Tuning a nanobody against a Collinsella DUF2075 protein

The starting design is a 118-residue nanobody that lies across helices and a strand of a DUF2075 domain-containing protein from unclassified Collinsella. Every structure and binding outcome here is computed, and none comes from an experiment.

Target: MPRYQFGIVDRFEDFCSLQQTKEEEVGLSRMMAGFAWKWETKNNKDAFDIVIEGIPKRWNSTQKDWVNSANAVNEVGCIHTVQGYDLNYGFVILGPDIYYDSNKDAVNVNRANFKDAVAKKKASDDDLQKIIVNAYYVLMTRGMLGTYLYVCDPALKEYLSRYIPAI

Starting nanobody: QVQLVESGGGLVQAGGSLRLSCAASGFTSERTISAWFRRAPGKEREFVAAIFSDTGNAFYTDSVKGRFTISRDHAKNTVSLQMNSLRPEDTAVYYCATFEFRNLKPYWGQGTRVTVSA

Here is the predicted structure of the unmutated complex.
Amino acid sequence: MPRYQFGIVDRFEDFCSLQQTKEEEVGLSRMMAGFAWKWETKNNKDAFDIVIEGIPKRWNSTQKDWVNSANAVNEVGCIHTVQGYDLNYGFVILGPDIYYDSNKDAVNVNRANFKDAVAKKKASDDDLQKIIVNAYYVLMTRGMLGTYLYVCDPALKEYLSRYIPAI
Amino acid sequence: QVQLVESGGGLVQAGGSLRLSCAASGFTSERTISAWFRRAPGKEREFVAAIFSDTGNAFYTDSVKGRFTISRDHAKNTVSLQMNSLRPEDTAVYYCATFEFRNLKPYWGQGTRVTVSA
Repeated sequence: MPRYQFGIVDRFEDFCSLQQTKEEEVGLSRMMAGFAWKWETKNNKDAFDIVIEGIPKRWNSTQKDWVNSANAVNEVGCIHTVQGYDLNYGFVILGPDIYYDSNKDAVNVNRANFKDAVAKKKASDDDLQKIIVNAYYVLMTRGMLGTYLYVCDPALKEYLSRYIPAI
Repeated sequence: QVQLVESGGGLVQAGGSLRLSCAASGFTSERTISAWFRRAPGKEREFVAAIFSDTGNAFYTDSVKGRFTISRDHAKNTVSLQMNSLRPEDTAVYYCATFEFRNLKPYWGQGTRVTVSA
């Protein structure tokens, strides 16, 4: 069916609102991100892990079968919690770990903003780029009916907007 | 070396159909996004349609939804754009593009001209 949706949502408020709308319509609408924020809520249940445009979010509260968990619609999943699952809609945050370098005319990765300490410690710069880009590809292909993107880096948002429709 | 070669452009009356084809070679990754863009006279290049190579998921700009269909033939390594219910506003040079996801770098064909007469 040629009804698959793919696009960039400019404002995070609109991104969150659209995710809730898709959840109400068909369910299995899940927000996901790369490992660009520390998992503060692992040890402090009253904290938030991710704040974008003043809107707070939390990482997954459970690791096994998170997609089907009771609070999943209000949380943010990572590659490990969504890999192997088919969603109706995927809402993917491209975090500060990935950016556009306008001087080099290239998409690149920011090691300082990658918060998976174990993977980061073991990875060369070339390996880290592959890890981050591969994770985003997996996230961007989980939605069977569509995928929407929010892009944290303004230069990357502009770069991708040349090729990806705005919603 | 990466090469993209478009074909299938031409002159067609409004309401008619055309099928564009893009033959791709030189890519080593299965994780690509194949796309069609178009440039109308005096305008900037705009997105038309794209397809993820490994999932087959396809998406479109609003003005062509329901009229155009992008498809991929893995055996022939070709991407096609079936254009139905053509309008004079669809007149443009159509460019095939492929994004290798490893580096998110676009590779472009040279374009094929589509003219839709009233």

Numbering runs sequentially along each chain, without an antibody scheme. The binder's CDR1 meets target N134 and Y137, while CDR2 covers target Y4, F6, Y137, T141 and P165. CDR3 reaches target Q129, V133, M140 and Y159, and joins framework residues F37 and W108 around target Y163. Each variant is compared with the parent sequence, the best design so far.

With R102→P in CDR3, predicted affinity rises. Proline keeps the backbone hydrogen bond to target Q129 and adds packing against target K130 and V133, although binder R31 loses its hydrogen bond to target N134. The compact ring probably suits this helix surface and may steady the loop. The change is carried forward.

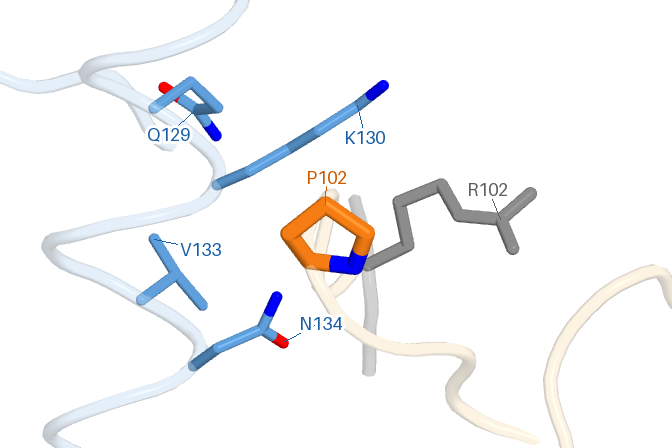
R102→P beside target Q129, K130 and V133, with the old side chain gray, the new one orange and target residues blue. The close-ups each come from a single predicted structure, whose polar contacts are dashed; the description keeps to bonds found in a majority of the models.

Combining F52→H and D54→V in CDR2 with P102→F and K105→Y in CDR3 gives a large predicted loss. In the parent, F52 rests on target F6, Y137 and T141, and D54 hydrogen-bonds to Y137. Histidine is more polar than phenylalanine and valine's side chain cannot form that bond, but the variant has no reliable pose and no single change can be blamed.

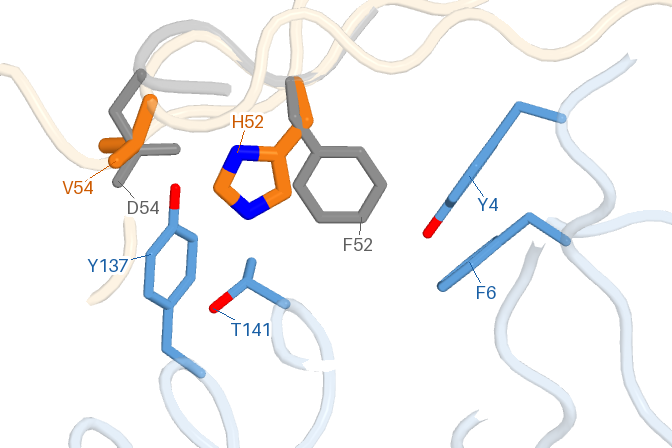
F52→H and D54→V, overlaid on the parent's pose, near target F6, Y137 and T141.

F59→I in CDR2 ranks far worse. Phenylalanine lies against target Y4, F6 and P165, whereas the variant cannot be placed with confidence. Isoleucine is also hydrophobic, so this patch seems to need the reach or flat face of a ring.

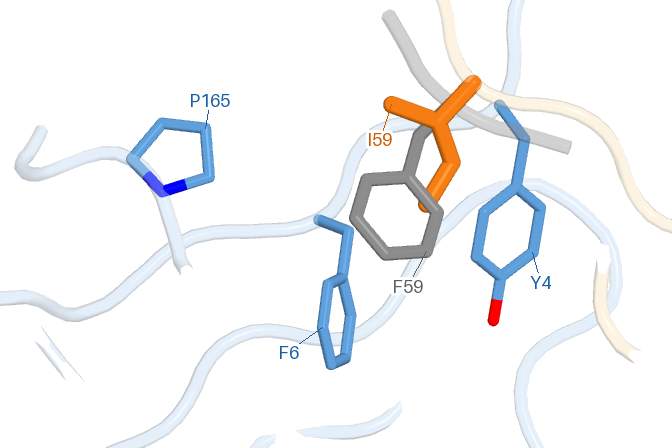
F59→I with target Y4, F6 and P165.

R31→Q in CDR1, together with F99→L, P102→S and P106→A in CDR3, leaves predicted affinity about the same. Glutamine stays on target Y137. Serine gives up the bond to target Q129 and most of proline's packing, and contact with target Y163 passes from binder position 99 to 106. Gains and losses may cancel, and the parent sequence stays.

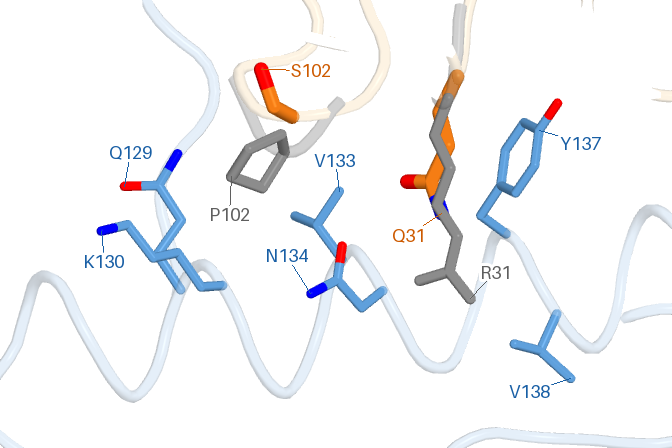
P102→S and R31→Q near target Q129, V133 and Y137.

R31→L alone is computed to be strongly unfavorable. Leucine keeps arginine's contact with target Y137 and adds target N134. Elsewhere, binder S53 gains a hydrogen bond to Y137 and binder F59 leaves target P165. These small shifts do not explain so large a loss.

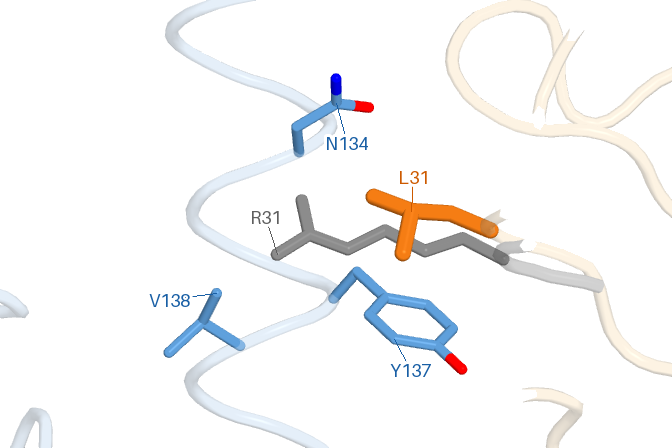
R31→L beside target N134, Y137 and V138.

R31→Y ranks about level with the parent and is not kept. Tyrosine touches the same target residues as leucine, while binder D54 and N103 gain hydrogen bonds to target Y137 and Q129, respectively. Arginine, glutamine and tyrosine all have long side chains with polar ends, which may be what this position prefers.

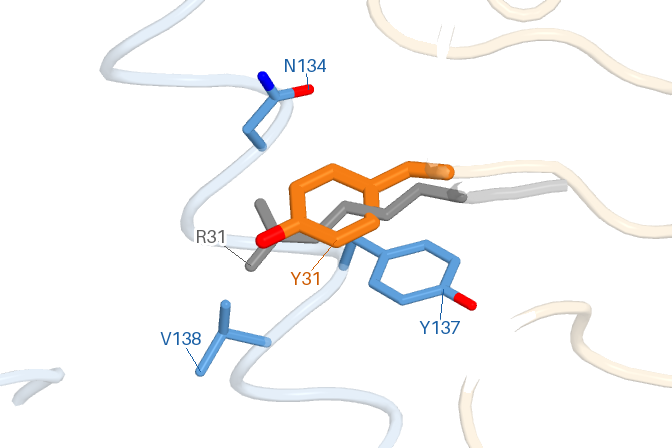
R31→Y beside target N134, Y137 and V138.

Predicted affinity falls with P106→W in CDR3. Proline only grazes target Y159 and Y163, and tryptophan adds a hydrogen bond to Y159. However, binder F99 comes off target Y163, and binder P102 off target K130 and V133. The bulky ring appears to buy its bond at the expense of packing along the loop.

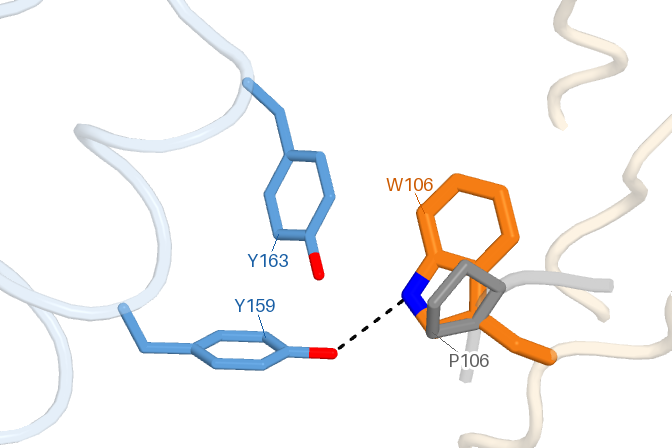
P106→W with target Y159 and Y163.

The CDR2 variant A58→I is expected to be a much weaker binder. Alanine just brushes target Y4, and isoleucine yields no dependable pose. A branched side chain might disturb neighboring binder N57 and F59, but the contacts do not establish a cause.

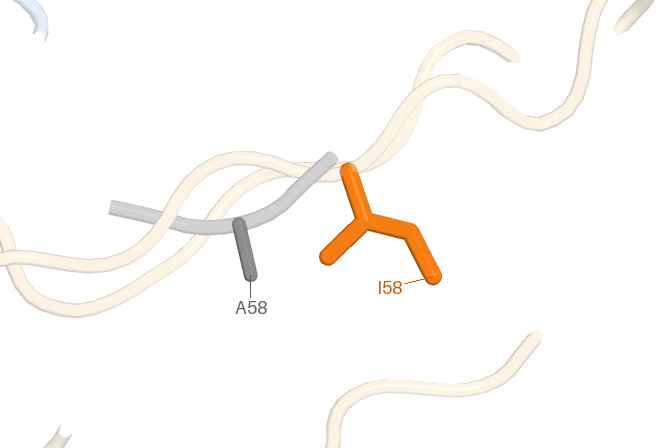
A58→I, with no target residue near enough to draw.

F52→A in CDR2 brings a large predicted loss. It removes the ring that bridges target F6, Y137 and T141, and the binding arrangement becomes uncertain. Because this change comes alone, it points to F52 as an anchor whose broad surface a methyl group cannot replace.

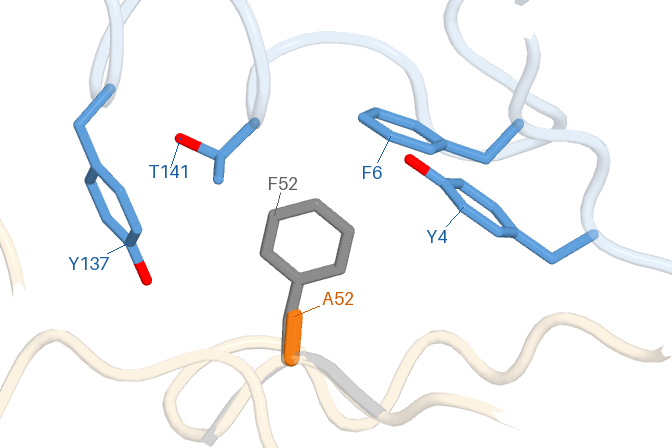
F52→A, overlaid on the parent's pose, near target F6, Y137 and T141.

A variant joining R31→N in CDR1 to F99→V, P102→F and P106→I in CDR3 ranks far worse. The parent uses these positions to contact target Q129, K130, V133, Y137 and Y163, and no trustworthy pose shows what survives. Phenylalanine may be too large for proline's place, though its effect is not isolated.

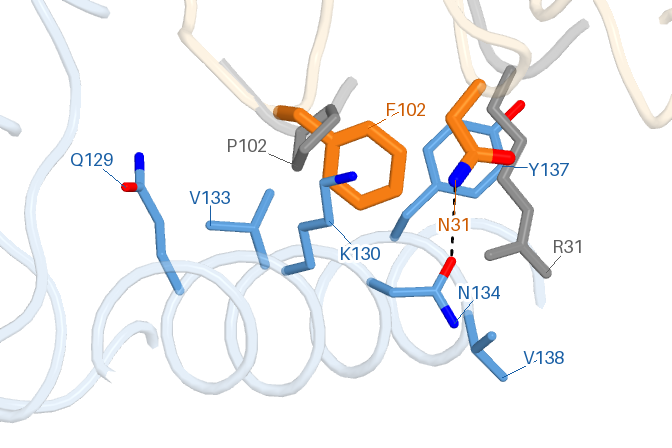
P102→F and R31→N near target K130, V133, N134 and Y137.

On its own, F99→L in CDR3 is computed to be favorable, and it enters the parent sequence. Phenylalanine packs against target Y163, while leucine only skims target L160, so direct contacts do not explain the gain. A smaller hydrophobic residue may let the loop settle better. The same change appears in the earlier neutral combination, a reminder that companions can mask a benefit.

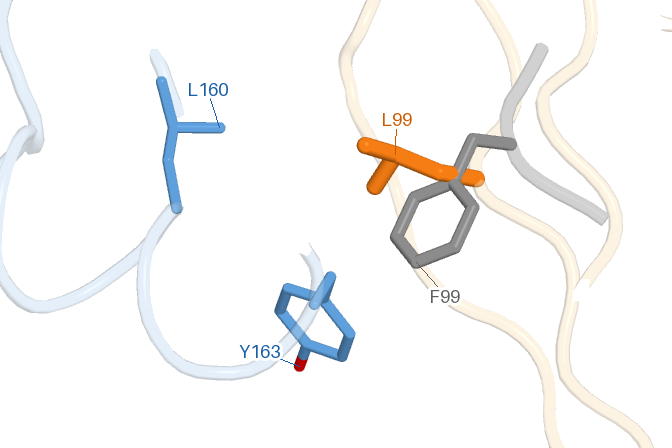
F99→L with target L160 and Y163.

When F52→W and F59→I in CDR2 accompany F101→I and P106→V in CDR3, predicted affinity falls sharply. Three interface phenylalanines are replaced at once, including F101, which lies on target V133, Y137 and M140, and no convincing pose emerges. F59→I is already damaging alone, so little can be concluded about the other changes.

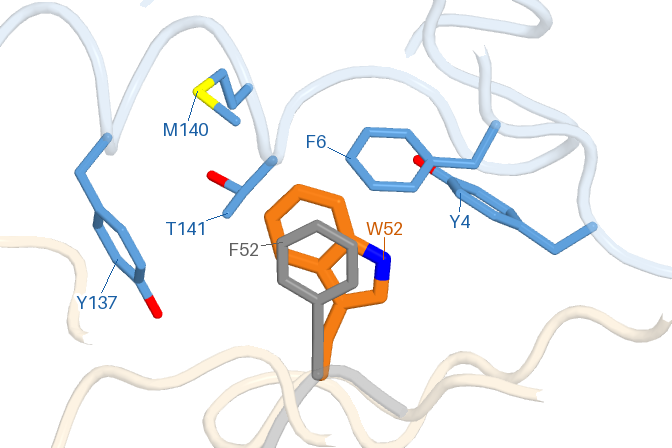
F52→W among target F6, Y137, M140 and T141.

R31→S in CDR1, N57→W and A58→V in CDR2, and F101→Y in CDR3 together rank far worse. In the current parent, R31 again hydrogen-bonds to target N134, and N57 rests on target Y4. Serine may be too short, tryptophan too large, or tyrosine's hydroxyl unwelcome in a hydrophobic patch. With the pose unresolved, these remain guesses.

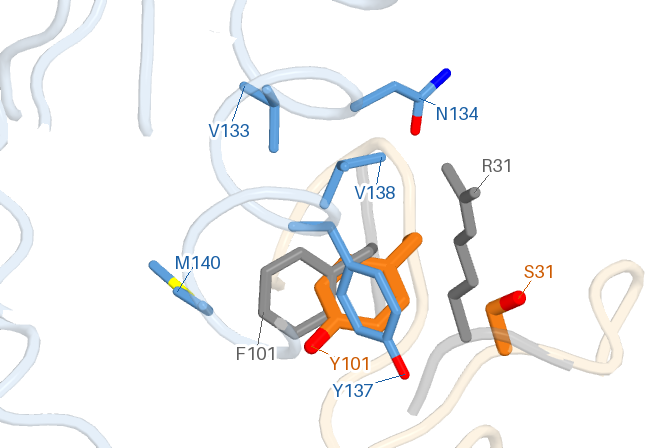
F101→Y and R31→S, overlaid on the parent's pose, near target V133, N134, Y137 and M140.

The CDR2 changes D54→S, T55→E and A58→F, with N103→Y in CDR3, produce no clear predicted gain or loss. Glutamate adds a salt bridge to target R142, and tyrosine turns a faint contact into packing on target Q129 and a hydrogen bond to target D126. Yet the pose shifts, pulling binder N57 off target Y4 and binder F59 off target Y4 and P165. The new contacts seem only to offset the lost ones, and the parent is retained.

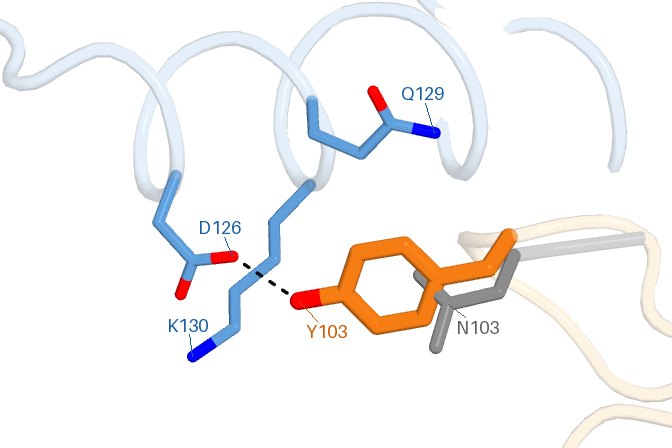
N103→Y with target D126, Q129 and K130.

S53→G in CDR2 with E100→L, N103→T and P106→A in CDR3 gives a predicted gain, and all four are kept. Alanine preserves packing on target Y163 and adds a backbone hydrogen bond to target Y159, plausibly through the amide hydrogen that proline lacks. Binder I33 also gains contact with target F6. Before and after, positions 53 and 100 have no consistent target contact and 103 only a faint one. Credit cannot be assigned to any one change.

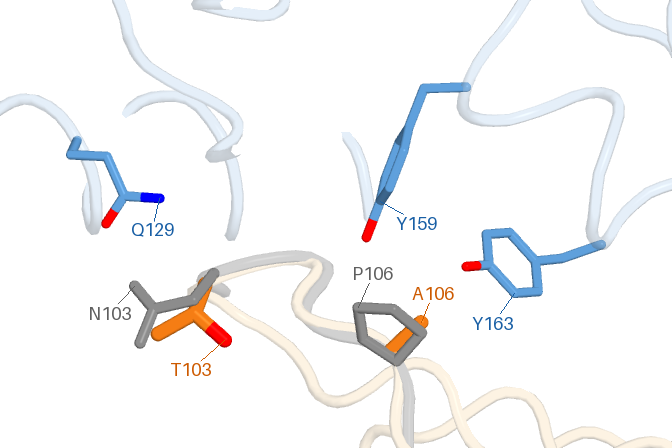
P106→A and N103→T near target Q129, Y159 and Y163.

The best design carries S53→G, F99→L, E100→L, R102→P, N103→T and P106→A. It ranks far better than the start, and its interface is predicted with confidence.

Final nanobody: QVQLVESGGGLVQAGGSLRLSCAASGFTSERTISAWFRRAPGKEREFVAAIFGDTGNAFYTDSVKGRFTISRDHAKNTVSLQMNSLRPEDTAVYYCATLLFPTLKAYWGQGTRVTVSA

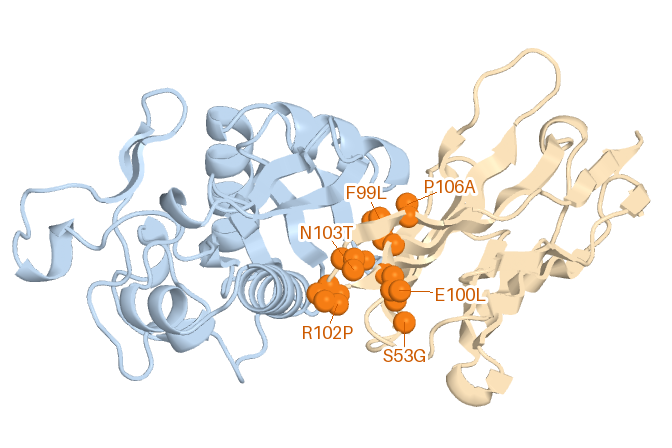
The final complex, with the target pale blue, the binder pale orange and side chains that differ from the start as orange spheres.

Against this target, the predictions favor an aromatic core: binder F52 on target F6, Y137 and T141, and binder F59 on target Y4, F6 and P165. Binder F101, never changed alone, extends it over target V133 and M140. At the edge, binder R31 and D54 supply hydrogen bonds to target N134 and Y137, and position 31 seems to prefer a long, polar-tipped side chain.

In CDR3, the predictions favor modest size: proline at 102 against target K130 and V133, leucine at 99 and, as part of a group, alanine at 106 beside target Y159 and Y163. They argue against removing the rings at binder positions 52 and 59, and against leucine at 31, isoleucine at 58 and tryptophan at 106. New polar contacts bring no predicted advantage where they come with the loss of established packing.